# Substitutions in a minibinder against an HTH LytTR-type domain

The target is an HTH LytTR-type domain-containing protein from Paenibacillus psychroresistens.

Target sequence: MRGVNLRIRALRNSKKKESFLIEEGDITHLSIHGKTVSIHIGSDEFILPTSFDDWVKCLEPLGLTQVDRNCAVINNKIRNIDLDDLKVYFVDRISHDSKYATISNARFSGLKDSLKNMLHKNKQSKLE

Starting binder sequence: MTKEEIKDEIEEYKLAQEISEDILEQLIEARKKEKSEEEKKEIDKWIDTRKEFISGYVNKQAELIKELNQ

Here is the predicted structure of the unmutated complex.
């Protein structure tokens, strides 16, 4: 949402149904495990009801890339890519604890150039 | 599906409806404040998408309630 920054009510992953407002502009990626849809803000994780495909469509105006059947990344949050392990990172300095999204082998050849271009663009913007 | 699984799914769609109604309200307010005709047109698309999701969630709840009562 380029002109609109939505606040999304989401749930904590680890306990009773306490809700939280998250800022759309802070989201790094979405994932699904089983039936649980997760919204990620860096290392923080929240859950959303219903289907992953609905939320991908909802957040599409932010610019996102589905890197796996079960995972989509927000394009302007990509900070690093490990091309050997096919991992997208959201921090400049990768550590063992850094969160990542895995690019499926099936999708990588079709996504490789676009992901590299997004990474280059994002790194240039931060320096500016 | 077990009856408990059906009940859980109804609650999931009810929450999805509530969250989508929250988003819709924000979009309607953003539309009111927007002066750019191009941006209004984009917000209208996002509003239409949200209304479609809400309608789908309402319909799915009705289907599940019917199934629960069989």
């Amino acid at each position: 949402m380029r002109g609109v920054n939505l606040r999304i009510r989401a749930l904590r992953n680890s306990k009773k149904k306490e809700s939280f407002l998250i800022e759309e502009g802070d989201i790094t990626h979405l994932s699904i495990h089983g039936k649980t849809v997760s919204i990620h803000i860096g290392s923080d994780e929240f859950i959303l009801p219903t289907s992953f495909d609905d939320w991908v469509k909802c957040l599409e105006p932010l610019g996102l890339t589905q890197v796996d059947r079960n995972c989509a990344v927000i394009n302007n949050k990509i900070r690093n890519i490990d091309l050997d392990d096919l991992k997208v990172y959201f921090v400049d300095r990768i550590s063992h604890d850094s969160k990542y999204a895995t690019i499926s082998n099936a999708r990588f050849s079709g996504l490789k150039d676009s992901l590299k271009n997004m990474l280059h663009k994002n790194k240039q913007s931060k320096l500016e | 599906m077990t009856k408990e699984e059906i009940k859980d799914e109804i609650e999931e769609y009810k929450l999805a409806q509530e969250i989508s109604e929250d988003i819709l309200e924000q979009l309607i307010e953003a539309r009111k404040k927007e002066k750019s005709e191009e941006e209004k047109k984009e917000i209208d698309k996002w509003i239409d998408t949200r209304k479609e999701f809400i309608s789908g969630y309402v319909n799915k709840q009705a289907e599940l309630i019917k199934e629960l009562n069989q």

All structures and outcomes described here are computed predictions, and none has been tested experimentally.

## 1. Position 57

The first design changes tyrosine 57 to glutamine in binder helix 2, where the tyrosine hydrogen-bonds to target Thr50 and Asp54. It ranks about level with the starting design, which is retained. Gln57 only grazes Asp54, so those hydrogen bonds appear dispensable here.

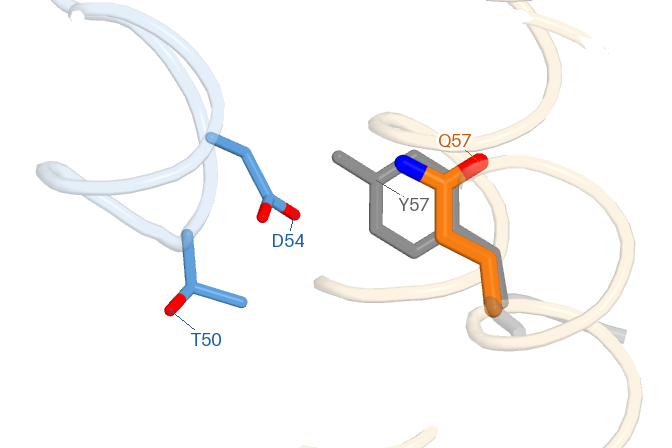
Tyrosine 57 to glutamine beside target Thr50 and Asp54, with the old side chain gray, the new one orange and target residues blue. In every panel, a dashed line is a polar contact in that particular model; some don't hold up in repeat predictions, and the text doesn't count them.

## 2. Position 22

In binder helix 1, aspartate 22 to tryptophan replaces a salt-bridge partner of target Arg9. Predicted affinity falls sharply, and the binder cannot be placed reliably. The lost charge, the bulky ring or both may be responsible.

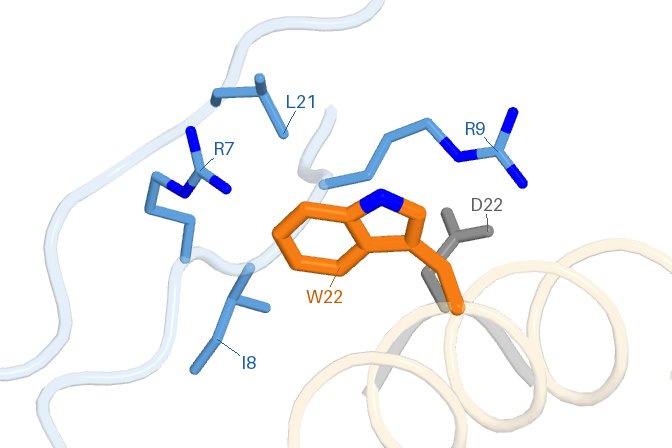
Aspartate 22 to tryptophan, overlaid on the earlier pose near target Arg7, Ile8 and Arg9.

## 3. Positions 16 and 57

Alanine 16 to valine is combined with tyrosine 57 to glutamate. The helix 1 alanine rests against target Pro49 and Thr50, while the tyrosine bonds to Thr50 and Asp54. The design scores far below the start. Its placement is uncertain, but valine may crowd a close contact, and glutamate may repel Asp54.

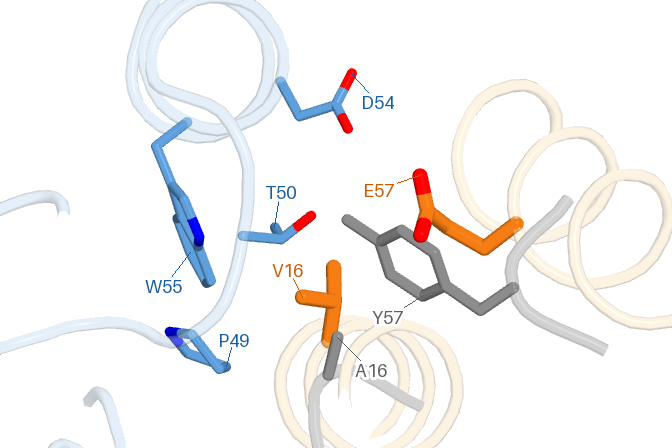
Alanine 16 to valine and tyrosine 57 to glutamate, with target Pro49, Thr50, Asp54 and Trp55.

## 4. Position 53

Phenylalanine 53 to leucine removes a helix 2 ring that lies against target Asp54 and Lys57. The substitution is computed to be favorable and is carried forward. Leu53 keeps the Asp54 contact, and binder Ile23 now reaches target Ile8, suggesting that the smaller side chain lets the helices settle more comfortably.

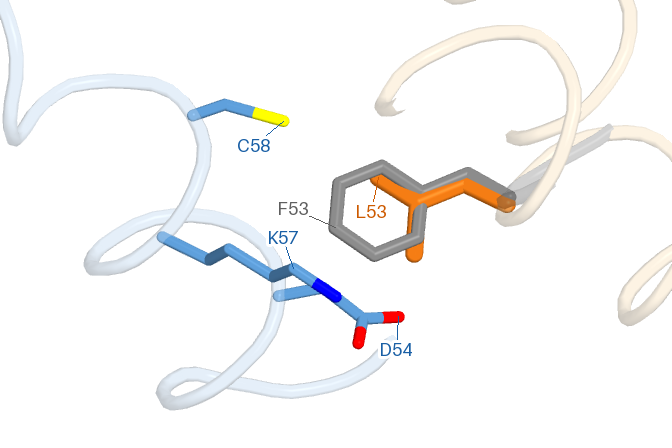
Phenylalanine 53 to leucine near target Asp54, Lys57 and Cys58.

## 5. Positions 16 and 57

Alanine 16 to isoleucine and tyrosine 57 to asparagine again alter the residues facing target Pro49, Thr50 and Asp54. The pair comes out far behind the best design so far in the prediction. No dependable binding arrangement emerges. Since glutamine is tolerated at 57, branching at 16 is the likelier cause, although it is not tested alone.

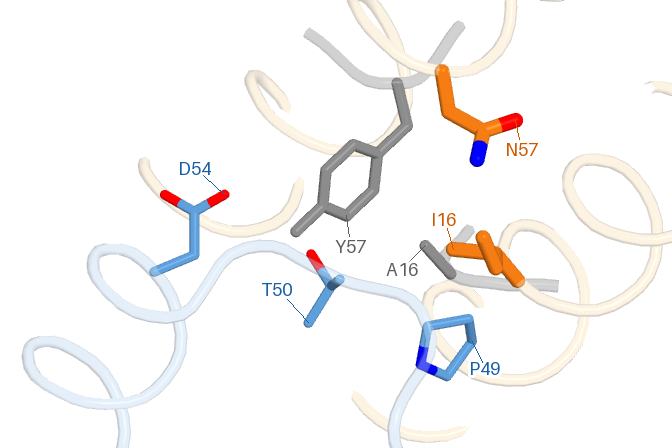
Alanine 16 to isoleucine and tyrosine 57 to asparagine, with target Pro49, Thr50 and Asp54.

## 6. Positions 46 and 57

Tryptophan 46 to glutamine accompanies tyrosine 57 to leucine in helix 2. The tryptophan covers target Arg2, Val4 and Pro61, and the tyrosine bonds to Thr50 and Asp54. This design ranks much lower.

Gln46 hydrogen-bonds to Arg2 and retains Pro61 but leaves Val4, while Leu57 hardly reaches Thr50. Binder Glu12 and Tyr13 also lose contact with the target's Pro49–Thr50 loop. Removing both rings probably loosens both ends of the interface.

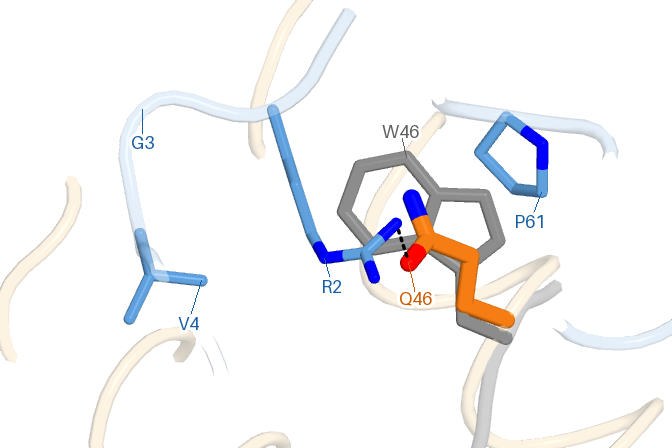
Tryptophan 46 to glutamine beside target Arg2, Val4 and Pro61.

## 7. Positions 15 and 46

Leucine 15 to tyrosine alters a helix 1 contact with target Leu11 and Pro49, and tryptophan 46 to tyrosine alters the ring over target Arg2, Val4 and Pro61. Together they are computed to be strongly unfavorable.

Tyr15 keeps its neighbors and bonds to the target's Arg9 backbone, while Tyr46 touches target Met1 and Pro61. However, binder Glu12, Tyr13 and Ala16 all lose interactions with target Thr50, which may outweigh the gains.

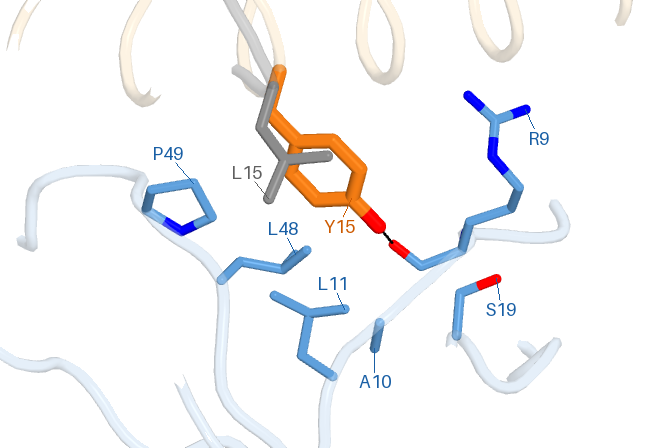
Leucine 15 to tyrosine among target Arg9, Leu11 and Pro49.

## 8. Positions 22 and 53

Aspartate 22 to glutamate lengthens the partner of target Arg9, while leucine 53 to alanine shortens a side chain touching target Asp54. Predicted affinity rises, and both substitutions are kept.

Glu22 preserves the salt bridge, and Ala53 only brushes Asp54. Binder Glu12 and Ile23 gain packing against target Thr50 and Leu6, respectively, although binder Ala16 and Tyr57 lose interactions with Thr50, and binder Ile43 leaves target Val4. The longer acid may reach Arg9 more easily, but the two effects cannot be separated.

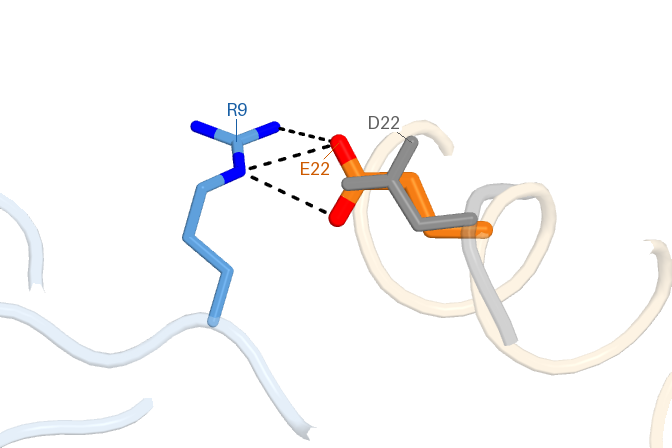
Aspartate 22 to glutamate opposite target Arg9.

## 9. Position 42

Glutamate 42 to lysine reverses a helix 2 charge that has no consistent target contact. The ranking is essentially unchanged, and the substitution is not adopted. Lys42 skims target Met1, while binder Ile43 and Trp46 adjust their contacts. The position seems peripheral.

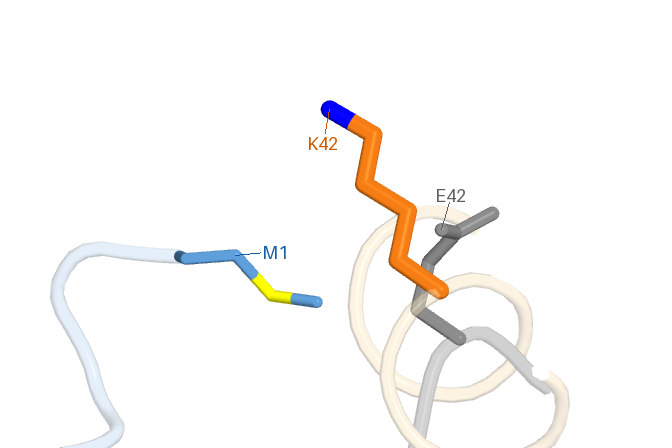
Glutamate 42 to lysine near target Met1.

## 10. Positions 12 and 26

Glutamate 12 to isoleucine is paired with glutamine 26 to isoleucine in helix 1. The original residues hydrogen-bond to the target backbone at Thr50 and Arg7, respectively. The design scores far below the best design so far and has no well-defined position on the target. Isoleucine side chains can form neither bond, which plausibly costs the helix its anchors.

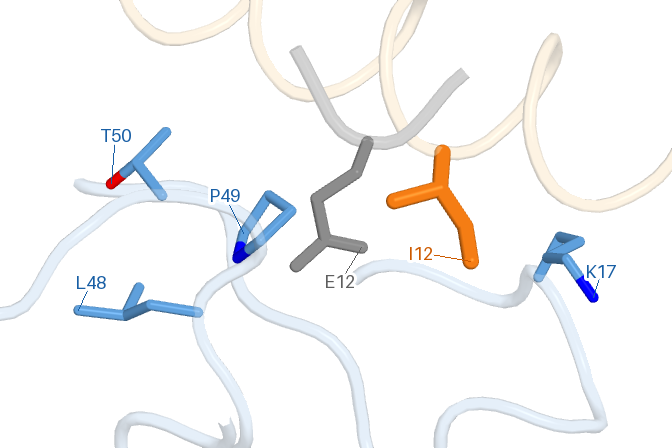
Glutamate 12 to isoleucine beside target Leu48, Pro49 and Thr50.

## 11. Positions 50 and 53

Arginine 50 to asparagine and alanine 53 to isoleucine change adjacent turns of helix 2. The arginine forms a salt bridge with target Asp54 and touches Cys58, whereas the alanine scarcely meets Asp54. Predicted affinity holds steady, and neither substitution is kept.

Asn50 makes little contact, but Ile53 lies against both target residues. Added nonpolar packing may compensate for the lost salt bridge.

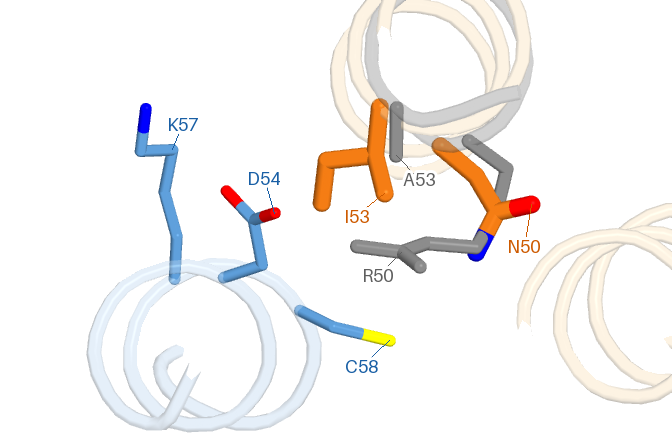
Arginine 50 to asparagine and alanine 53 to isoleucine, with target Asp54, Lys57 and Cys58.

## 12. Position 12

Glutamate 12 to glutamine neutralizes the residue lying against target Pro49 and Thr50. The design ranks about the same, so glutamate stays. Gln12 retains the Pro49 contact and the bond to the Thr50 backbone, suggesting that hydrogen bonding matters more here than charge.

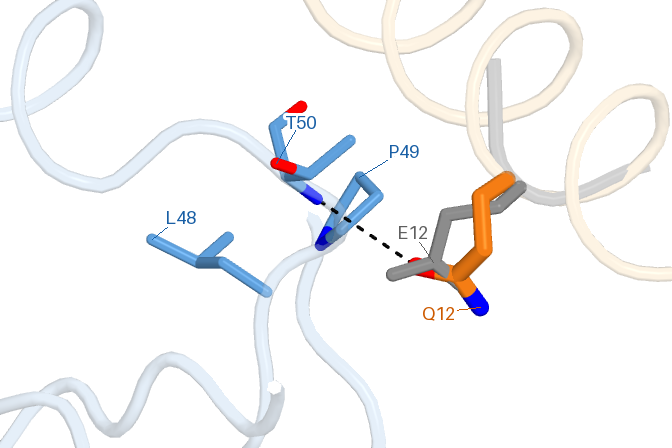
Glutamate 12 to glutamine near target Leu48, Pro49 and Thr50.

## 13. Position 15

Leucine 15 to arginine changes the side chain that meets target Leu11 and Pro49. Predicted affinity falls steeply, and the geometry of the complex becomes uncertain. A charged group is probably ill suited to this nonpolar patch.

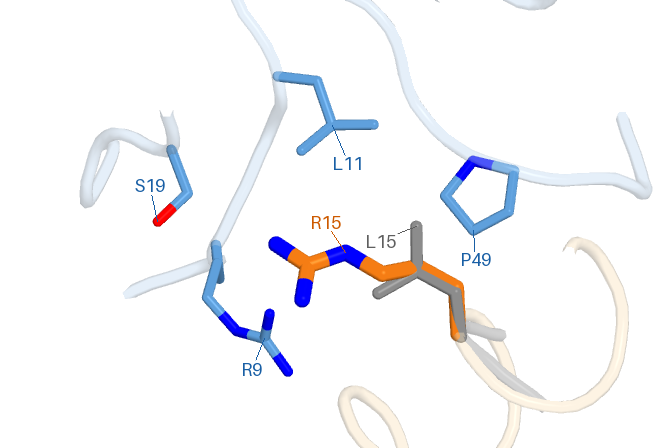
Leucine 15 to arginine, overlaid on the earlier pose near target Arg9, Leu11 and Pro49.

## 14. Positions 13 and 16

Tyrosine 13 to leucine and alanine 16 to arginine replace helix 1 contacts with target Thr50 and Pro49, respectively. The design comes out far behind in the prediction.

Arg16 touches both residues and bonds to the Pro49 backbone, but Leu13 makes no lasting contact. Binder Glu12 also releases Thr50, and binder Leu15 leaves target Leu11. As with valine and isoleucine, bulk at 16 may displace the helix, though the missing tyrosine could contribute.

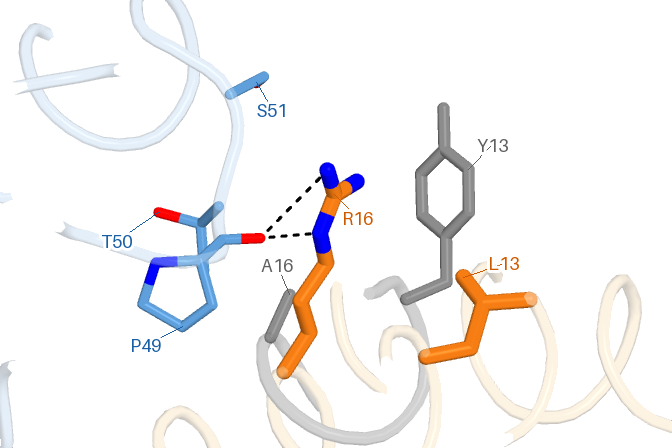
Tyrosine 13 to leucine and alanine 16 to arginine, with target Pro49, Thr50 and Ser51.

## 15. Position 50

Arginine 50 to lysine exchanges the basic group that pairs with target Asp54 beside Cys58. The substitution is computed to be strongly unfavorable. Lys50 still touches Cys58 but forms no salt bridge, despite its charge. With only alanine at binder position 53, there may be nothing to offset that loss.

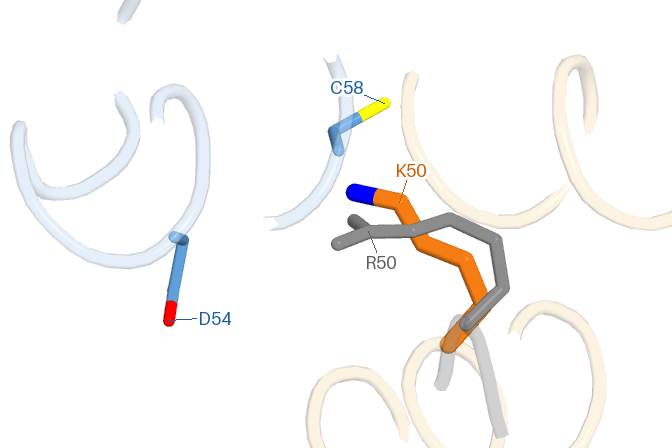
Arginine 50 to lysine beside target Asp54 and Cys58.

## 16. Positions 46 and 50

Tryptophan 46 to tyrosine comes with arginine 50 to isoleucine. The tryptophan contacts target Arg2, Val4 and Pro61, and the arginine engages Asp54 and Cys58. This design ranks lower than the best design so far.

Tyr46 meets target Met1, Leu6 and Pro61 and bonds to the Cys58 backbone, while Ile50 touches Cys58. Asp54 loses both its salt bridge and its hydrogen bond from binder Tyr57, which may explain the decline.

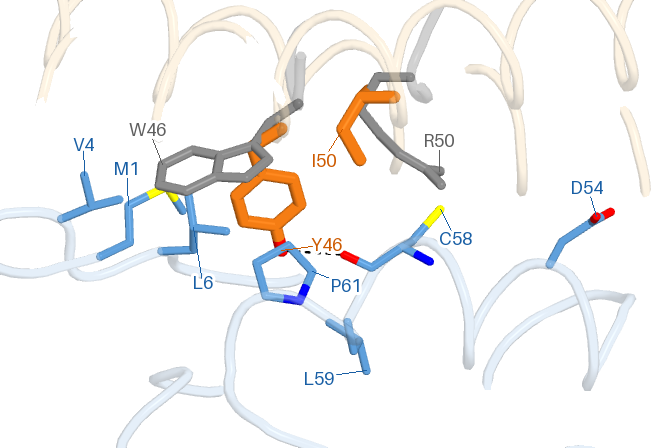
Tryptophan 46 to tyrosine and arginine 50 to isoleucine, with target Met1, Leu6, Asp54, Cys58 and Pro61.

## 17. Positions 12 and 57

Glutamate 12 to leucine and tyrosine 57 to valine replace hydrogen-bond partners of the target's Thr50 backbone and Asp54, respectively. Predicted affinity falls by a wide margin. Leu12 retains only Pro49 on the target, Val57 grazes Thr50, and binder Tyr13 loses Thr50. A weakened hold on this loop is again a likely cause.

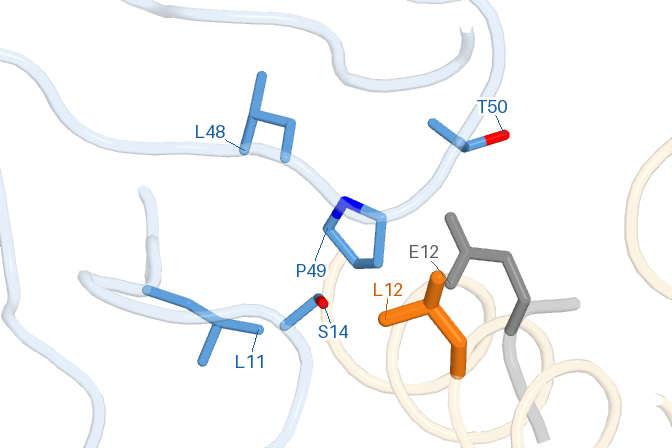
Glutamate 12 to leucine near target Leu11, Pro49 and Thr50.

## 18. Positions 50 and 53

Arginine 50 to leucine is combined with alanine 53 to leucine. The arginine pairs with target Asp54 and touches Cys58, while the alanine has only marginal contact with Asp54. The design comes out ahead in the prediction and becomes the best design so far.

Both leucines rest against Cys58, and Leu53 also covers Asp54. Binder Trp46 gains contact with target Leu6 and a bond to the Cys58 backbone, and binder Ile43 regains target Val4. This nonpolar cluster apparently more than replaces the salt bridge.

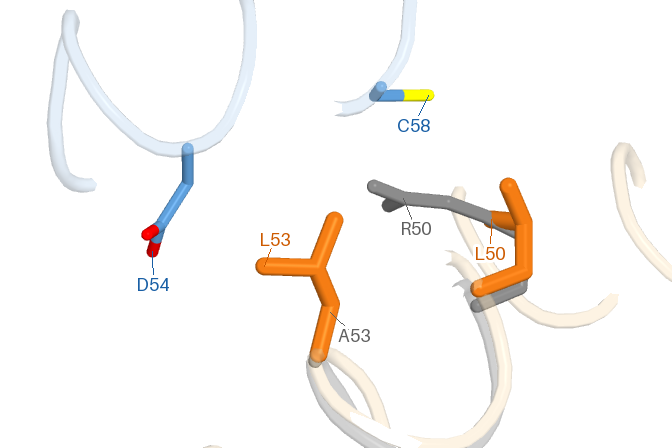
Arginine 50 to leucine and alanine 53 to leucine, with target Asp54 and Cys58.

## 19. Positions 30 and 39

Alanine 30 to aspartate alters a helix 1 contact with target Val4, and glutamate 39 to aspartate shortens a helix 2 residue that brushes target Met1 and Arg2. The design scores about level with the best design so far and is not adopted.

Asp30 keeps Val4 and forms a salt bridge with Arg2, while Asp39 bonds to the Met1 backbone. Packing lost by binder Ile23 and Ile43 may cancel these gains.

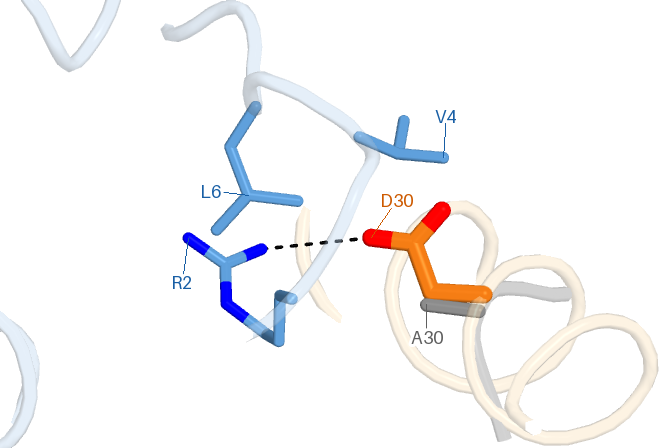
Alanine 30 to aspartate near target Arg2, Val4 and Leu6.

## What the predictions favor

Design 18 is the best overall and ranks far higher than the start, with a confidently predicted interface. It carries aspartate 22 to glutamate, arginine 50 to leucine and phenylalanine 53 to leucine.

Final binder sequence: MTKEEIKDEIEEYKLAQEISEEILEQLIEARKKEKSEEEKKEIDKWIDTLKELISGYVNKQAELIKELNQ

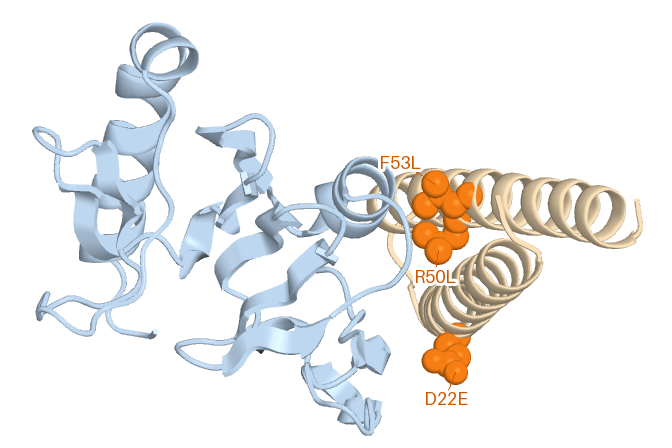
The final complex, with the target pale blue, the binder pale orange and side chains that differ from the start as orange spheres.

At the target's Pro49–Thr50 loop, the predictions favor a binder with hydrogen-bonding glutamate or glutamine at 12, leucine at 15 and, judging from paired substitutions, tyrosine at 13 and a small residue at 16. Target Arg9 favors an acid at 22. Binder Glu18 also pairs with that arginine, Ile19 and Ile23 cover target Trp55, and binder Gln26 bonds to the target's Arg7 backbone, although none of these is varied alone.

On helix 2, the predictions favor tryptophan at 46 over target Val4, Leu6 and Pro61, with leucines at 50 and 53 around target Cys58. Binder Tyr57 bonds to target Asp54, but glutamine serves about as well in the starting design.

The predictions argue against arginine at 15, tryptophan at 22 and, less certainly, bulk at 16 or nonpolar residues at 12. They also disfavor removing binder Arg50 unless a larger aliphatic residue fills position 53, and trading established packing for new polar contacts.